Client: The target is the sensor of an ECF-type sigma factor from Flavobacteriaceae: MKNIKHILVPIFIFLLSANINAQKHDKEKINALKVAHITEELDLTAKEAQAFWPIYNHKEEAEDNIRENSGLKRINDFDAISETEAKDYLDTLIKMELTKQKIQKEYYTKLKNILSAKKILKLMNAERSFRRKMIQEFKQRHRGKSKK

My starting minibinder is: DDDDFDFFFALFLYLLRQFDWSFFDDDDDDISKDDMDEIIAEFKEEVPNDPRGRRFLRELERMMRRQ

A model of the two together, with the target as the first chain:
């Protein structure tokens, strides 16, 4: 009985996780981990957190929108695209990067009003350490079959 | 058990999205192609061996070649 559950449940969840509602729940779980990580690393006070998270989330949404509106996709085979396609890609990429930098400048300008410069630098490090932590968490969960 | 696999899959999708939004392997903060190749290989070992799981993997591999 219990052994069947261990085999069938991953199959069922995998199939369900391919739908859009499952993708929303998955994003919420990862976002909650990011919120916890950043809050701890910056040692945010309640007042700071109340002002910080709307600014952070707005920046994240603005950057997501620019990426989605660009239509750009990662190029894995440069020989597969024409020179005309490459020129259009390059022009779009440069425009997107310039717009992203403007968003970043506004973001940090707002943060300087509510956080010390030291906390802003810690934020930059915390975002990088979160990505590394998620890579290691993925690898540990796969290998954890042999360690546990 | 359900939460363990859901989280593993959510984590895979998060990392895949971070890689997809990186245009080049240009700094330590991005997920490199080598890292992503390892992550995909490890994920494939966990995907159930059934027709829908196999179709998902084929679509994922097709997407990775286009990126």
């Amino acid at each position: 009985m219990k052994n069947i559950k261990h085999i069938l449940v991953p199959i069922f969840i995998f199939l369900l996780s391919a739908n859009i509602n499952a993708q929303k729940h998955d994003k919420e779980k990862i976002n909650a981990l990011k919120v916890a990580h950043i809050t701890e690393e910056l040692d945010l006070t309640a007042k700071e957190a109340q002002a910080f998270w709307p600014i952070y989330n707005h920046k994240e949404e603005a950057e997501d929108n620019i990426r989605e509106n660009s239509g750009l996709k990662r190029i894995n085979d440069f020989d597969a695209i024409s020179e005309t396609e490459a020129k259009d890609y390059l022009d779009t990429l440069i425009k997107m990067e310039l717009t992203k930098q403007k968003i970043q400048k506004e973001y940090y300008t707002k943060l300087k009003n509510i956080l010390s410069a030291k906390k802003i630098l810690k934020l930059m490090n915390a975002e990088r350490s979160f990505r590394r932590k998620m890579i290691q968490e993925f690898k540990q969960r796969h290998r954890g079959k042999s360690k546990k | 058990d359900d939460d363990d696999f859901d989280f593993f899959f959510a984590l895979f999708l998060y990392l895949l999205r971070q890689f997809d939004w990186s245009f080049f392997d240009d700094d330590d903060d991005d997920i490199s192609k080598d890292d992503m190749d390892e992550i995909i290989a490890e994920f494939k070992e966990e995907v159930p061996n059934d027709p829908r799981g196999r179709r998902f993997l084929r679509e994922l591999e097709r997407m990775m070649r286009r990126q």

Consultant: All structures and binding effects here are computed, not measured, and may be mistaken.

Client: Could E38Q cost the binder some of its grip?

Consultant: No, the predicted grip stays about the same. Our Glu38, in helix 2, loses its salt bridge to target Lys139, suggesting that pair is dispensable. The starting design remains the baseline.

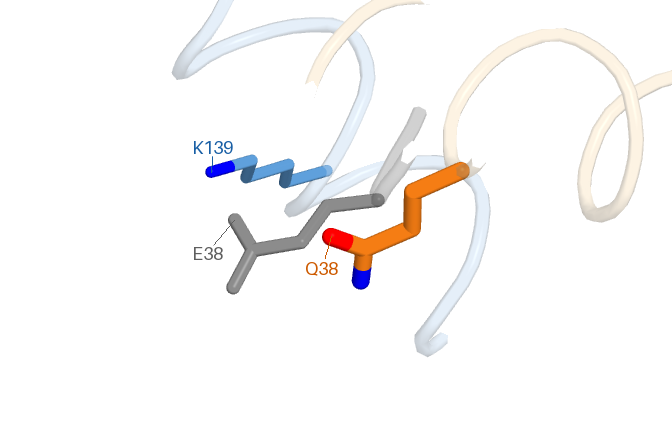
E38Q near target Lys139, with the old side chain gray, the new one orange and target residues blue. Only one of the repeated predictions is pictured each time, with dashes for its possible hydrogen bonds; some don't hold up in repeat predictions, and the text doesn't count them.

Client: Does the D1I, W21Q, M64Q mutant bind less or more avidly than the baseline?

Consultant: About equally, as modelled, so we keep the baseline. Gln21, in our first helix, still rests against target Arg67 but lacks tryptophan's backbone hydrogen bond to it. Positions 1 and 64 make no lasting contact either way.

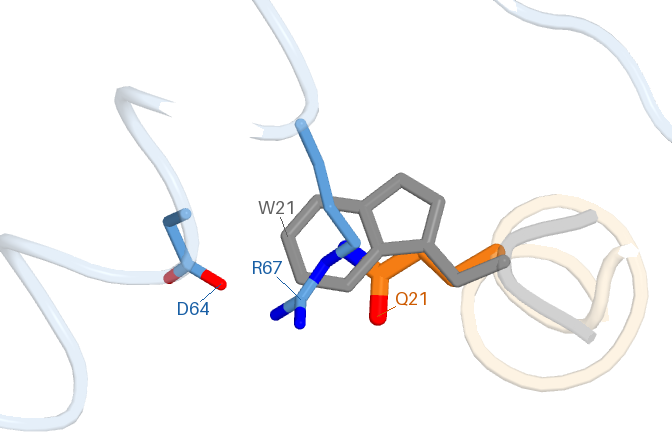
W21Q with target Asp64 and Arg67.

Client: Gain, loss or no change from F5L?

Consultant: A predicted loss, with no reliable binding pose. Our Phe5, in helix 1, has no stable target contact, so the contacts don't explain it.

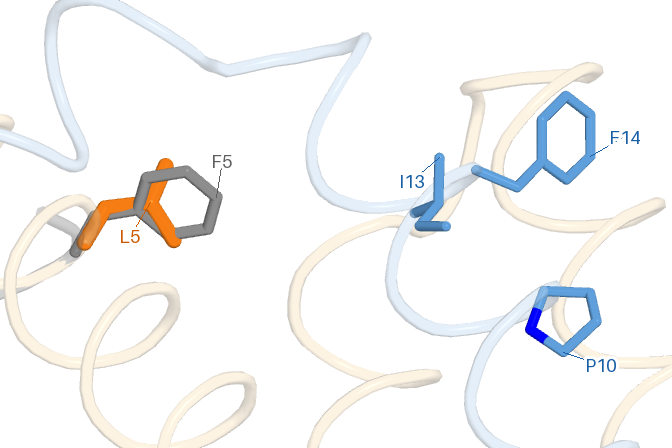
F5L with target Pro10, Ile13 and Phe14.

Client: Can I order D6P, L11F, Q18E without worrying about losing binding?

Consultant: No, binding likely drops, and the placement becomes uncertain. Our Leu11 nestles among target Ile30, Met134, Glu137 and Phe138, where phenylalanine may be too bulky. Proline could also distort helix 1, but these substitutions can't be judged separately.

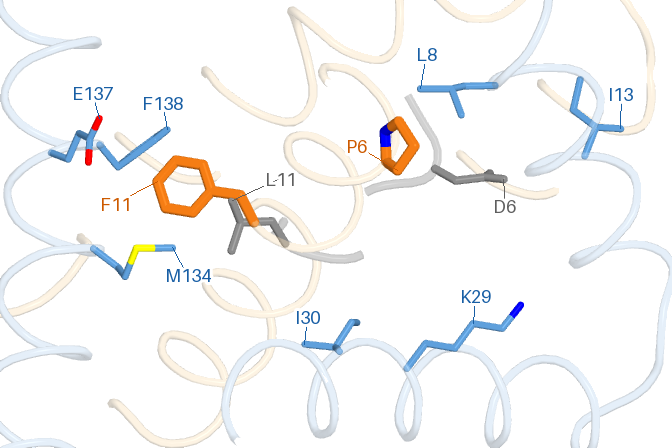
L11F and D6P with target residues including Lys29, Ile30, Met134 and Phe138.

Client: Could F7M with W21K weaken the grip?

Consultant: No, the modelled grip tightens, making this the baseline. Lys21 trades contact with target Arg67 for a salt bridge to Glu60. Met7 keeps target Arg141 but leaves Ile30 and Leu33. The charge pair may help, though the binder also shifts and neither substitution is isolated.

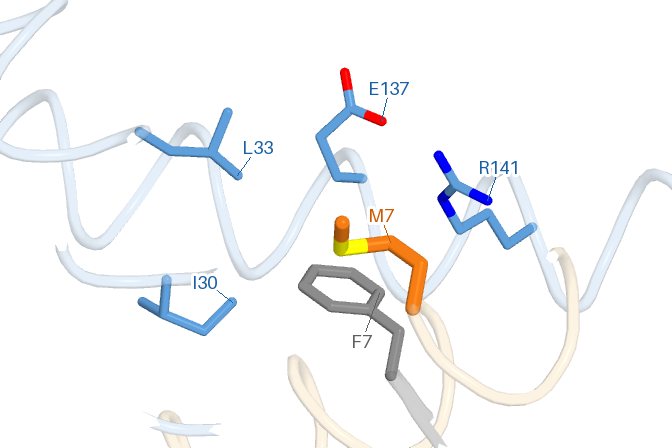
F7M with target Ile30, Leu33, Glu137 and Arg141.

Client: Does E46D bind less or more avidly?

Consultant: More avidly, by prediction, so we carry it forward. The shorter acid in helix 2 keeps its hydrogen bond to target His142 and adds packing against Lys145. Our Phe43 also reaches target Phe138, suggesting this helix sits more snugly.

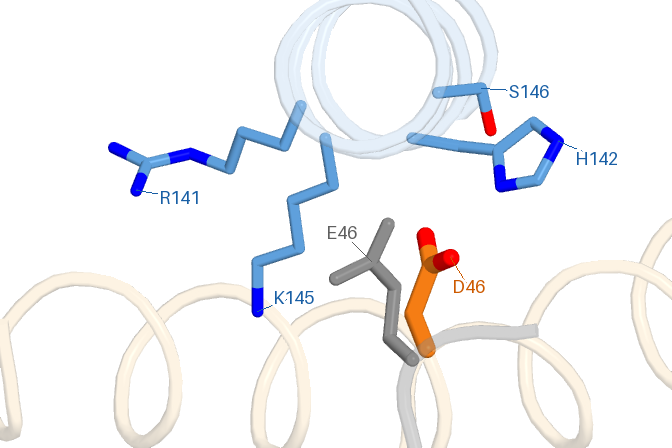
E46D with target Arg141, His142, Lys145 and Ser146.

Client: Gain, loss or no change from D27N?

Consultant: No appreciable change is predicted. Neither side chain holds the target from this loop position. The binder shifts and our Asp29 pairs with target Arg132, without evident benefit. The baseline stands.

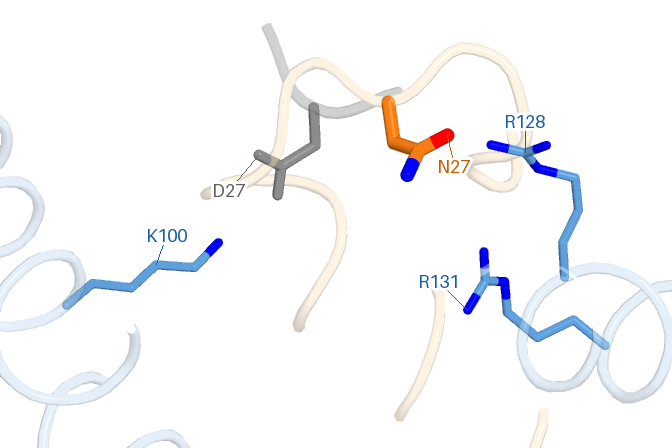
D27N with target Lys100, Arg128 and Arg131.

Client: Can I safely order F12H, R17Q, D30P?

Consultant: No, predicted binding falls sharply, with no dependable pose. Our Phe12 lies against target Phe138, which polar histidine may suit poorly. Proline could also strain our loop, so the cause is uncertain.

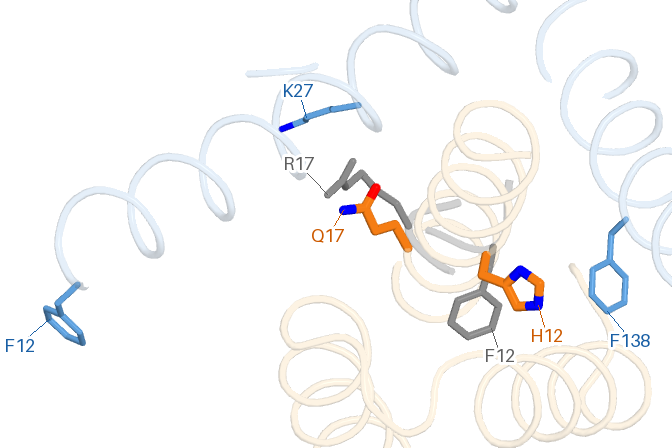
F12H and R17Q with target Phe12, Lys27 and Phe138.

Client: Could R17Q, F23L, F24D loosen the grip?

Consultant: No, the computed grip is much as before, so we don't adopt them. Gln17 removes a like charge near target Lys27. In our loop, Leu23 loses packing on target Leu72, while Asp24 exchanges Leu93 for salt bridges to Arg67 and Lys100. Gains and losses may cancel in the shifted pose.

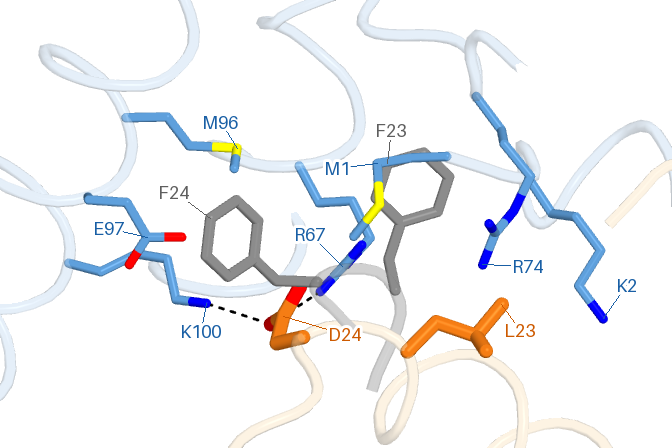
F23L and F24D with target residues including Arg67, Arg74 and Lys100.

Client: Is F19T a less or more avid binder?

Consultant: Far less avid, in the model. Our Phe19, late in helix 1, leans on target Lys5, whereas threonine finds no steady partner. The binder moves, losing its links to target Glu60 and Leu72, so the large ring may brace this region.

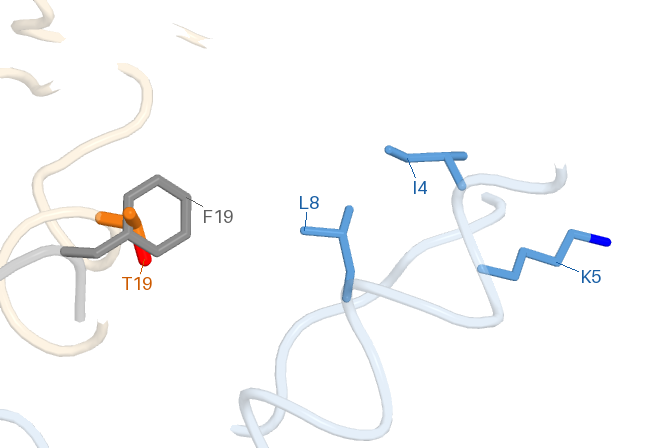
F19T with target Ile4, Lys5 and Leu8.

Client: Gain, loss or no change from M63R?

Consultant: Essentially no predicted change, so Met63 stays. It packs from helix 3 against target Pro10 and Ile11, while arginine only grazes nearby residues as the pose shifts. That hydrophobic contact seems optional.

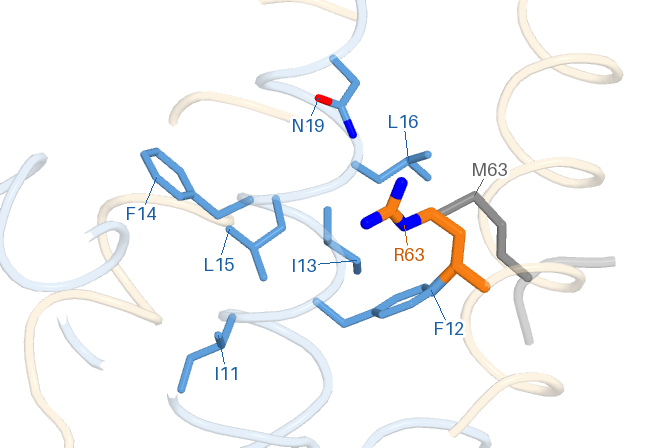
M63R with target residues including Ile11, Phe12, Leu15 and Leu16.

Client: Can I order L11I, R17K, F19L without risking binding?

Consultant: No, expect a large drop. Our Ile11 loses target Ile30 and Leu19 only brushes Lys5, although Lys17 gains a salt bridge to Asp64. Poorer packing may outweigh that pair, consistent with F19T, but no single substitution can be blamed.

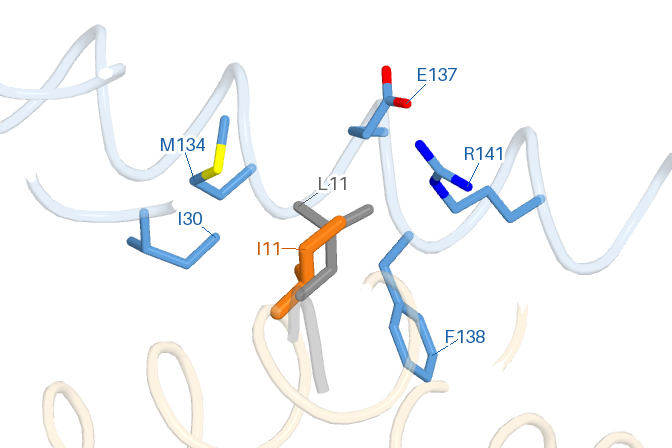
L11I with target Ile30, Met134, Glu137, Phe138 and Arg141.

Client: Could K21V, D37W, R52A cost some grip?

Consultant: Yes, the predicted grip loosens greatly, and no convincing pose emerges. Valine cannot make our Lys21's salt bridge to target Glu60. Our Asp37 and Arg52 have little target contact, but changing them might disturb the binder's fold.

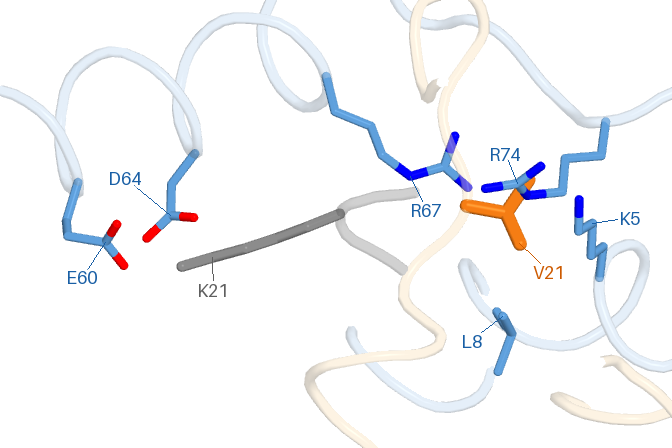
K21V laid onto the baseline pose, with target residues including Glu60, Asp64 and Arg67.

Client: Does F12K with R65Y bind less or more avidly?

Consultant: Much less avidly, as computed. Lys12 still touches target Phe138, but the binder shifts, our Phe43 leaves that ring, and both salt bridges to target Lys139 disappear. Position 65 stays off the interface. Together with the mutant containing F12H, this suggests position 12 prefers a nonpolar ring.

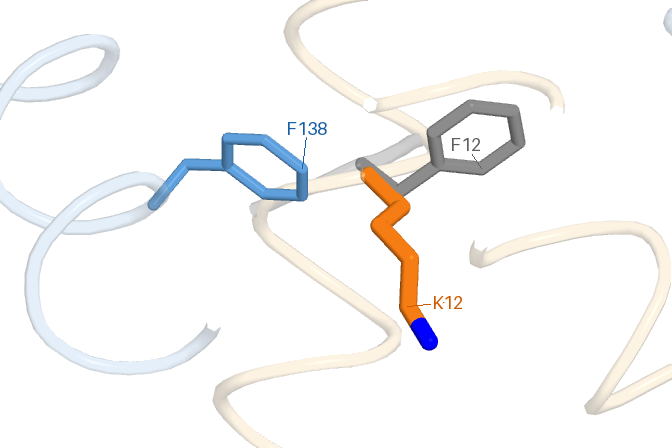
F12K with target Phe138.

Client: Gain, loss or no change from I39Y, E42M, P48K?

Consultant: A predicted gain, and our new baseline. Where isoleucine touches only target Phe138, Tyr39 also covers Ile135 and Lys139. Met42 gives up a salt bridge to target Lys139 but preserves the packing, and Lys48 makes no stable contact. Broader hydrophobic coverage by helix 2 plausibly helps, though the credit can't be divided.

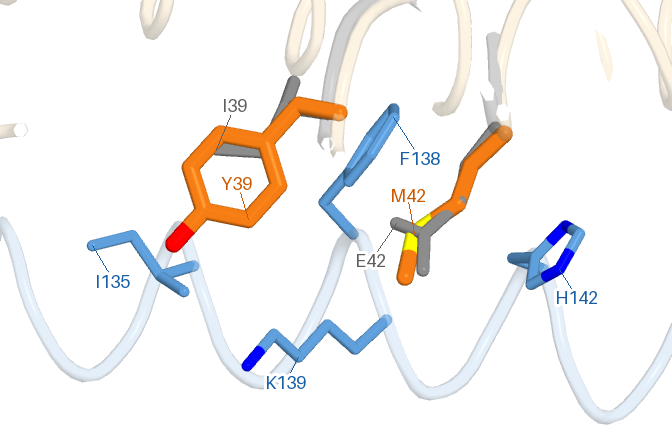
E42M and I39Y with target Ile135, Phe138, Lys139 and His142.

Client: Can I order L15A with K33L and count on keeping binding?

Consultant: No, binding is expected to fall steeply. Our Leu15 sits against target Ile135 and Phe138, whereas alanine scarcely reaches Ile135, probably leaving a gap. Position 33 loses only a glancing contact with target Ile4, but may contribute.

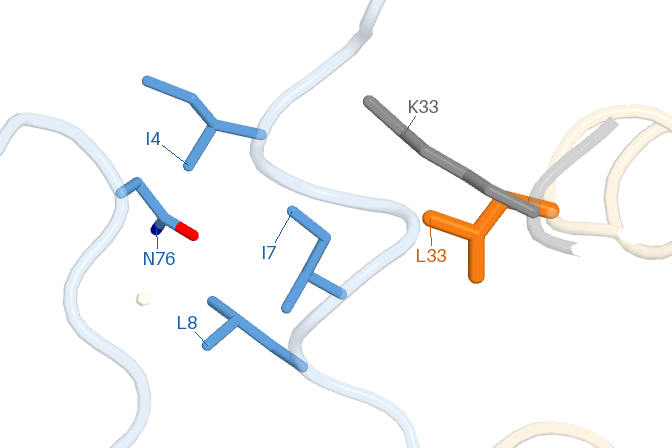
K33L with target Ile4, Ile7, Leu8 and Asn76.

Client: Could F8Y, Q18E, F23L cost the binder some grip?

Consultant: No, the predicted grip tightens, and we keep all three. Tyr8 retains target Phe138, Arg141 and His142 and adds Lys145. Glu18 turns packing against target Arg131 into a salt bridge. Leu23 moves from target Arg74 and Tyr89 to Leu72 and Lys73. As the binder shifts, our Asp25 and Asp29 pair with target Arg74 and Arg128, while Lys21 releases Glu60. Q18E and F23L also appear in earlier mutants with no predicted gain, so the combination or background may matter.

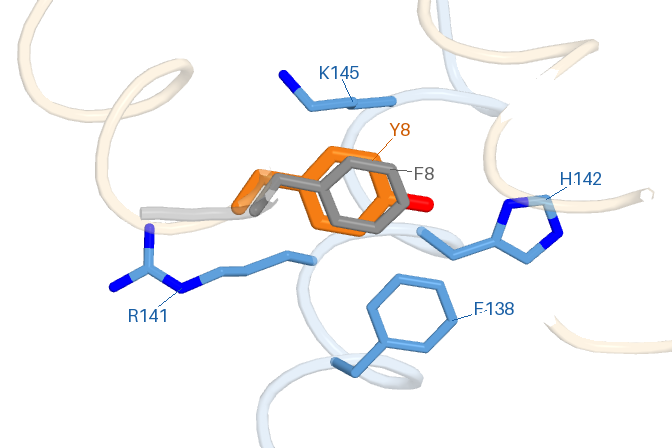
F8Y with target Phe138, Arg141, His142 and Lys145.

Client: Which design is best overall?

Consultant: That last mutant, predicted to bind far better than the start, with a confidently modelled interface: DDDDFDMYFALFLYLLREFDKSLFDDDDDDISKDDMDEYIAMFKEDVKNDPRGRRFLRELERMMRRQ

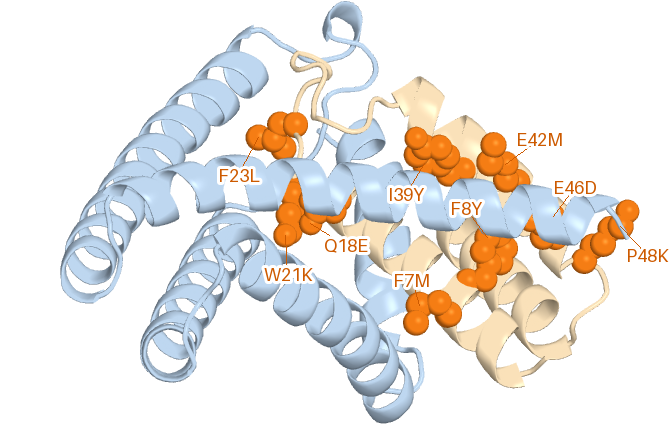
The final complex, with the target pale blue, the binder pale orange and side chains that differ from the start as orange spheres.

Client: What does this target want from a binder?

Consultant: The predictions favor hydrophobic coverage of target Phe138 and nearby Ile30, Met134 and Ile135. The binder supplies leucines at 11 and 15, aromatics at 8, 12, 39 and 43, and Met42, with Tyr14 beside target Phe130 and Phe19 against target Arg74.

Around that core, they favor binder acids facing the target's basic residues: Asp4 at Arg141 and Lys145, Glu18 at Arg131, Asp25 at Arg74, Asp29 at Arg128 and Arg132, and a short Asp46 by His142 and Lys145. Individual salt bridges can be expendable, as Glu38 suggests.

They argue against shrinking binder Phe19 and, less directly because the substitutions come in groups, against reshaping Leu11, trimming Leu15, making position 12 polar or adding proline to helix 1. Even Phe5, with no steady target contact, seems best left alone.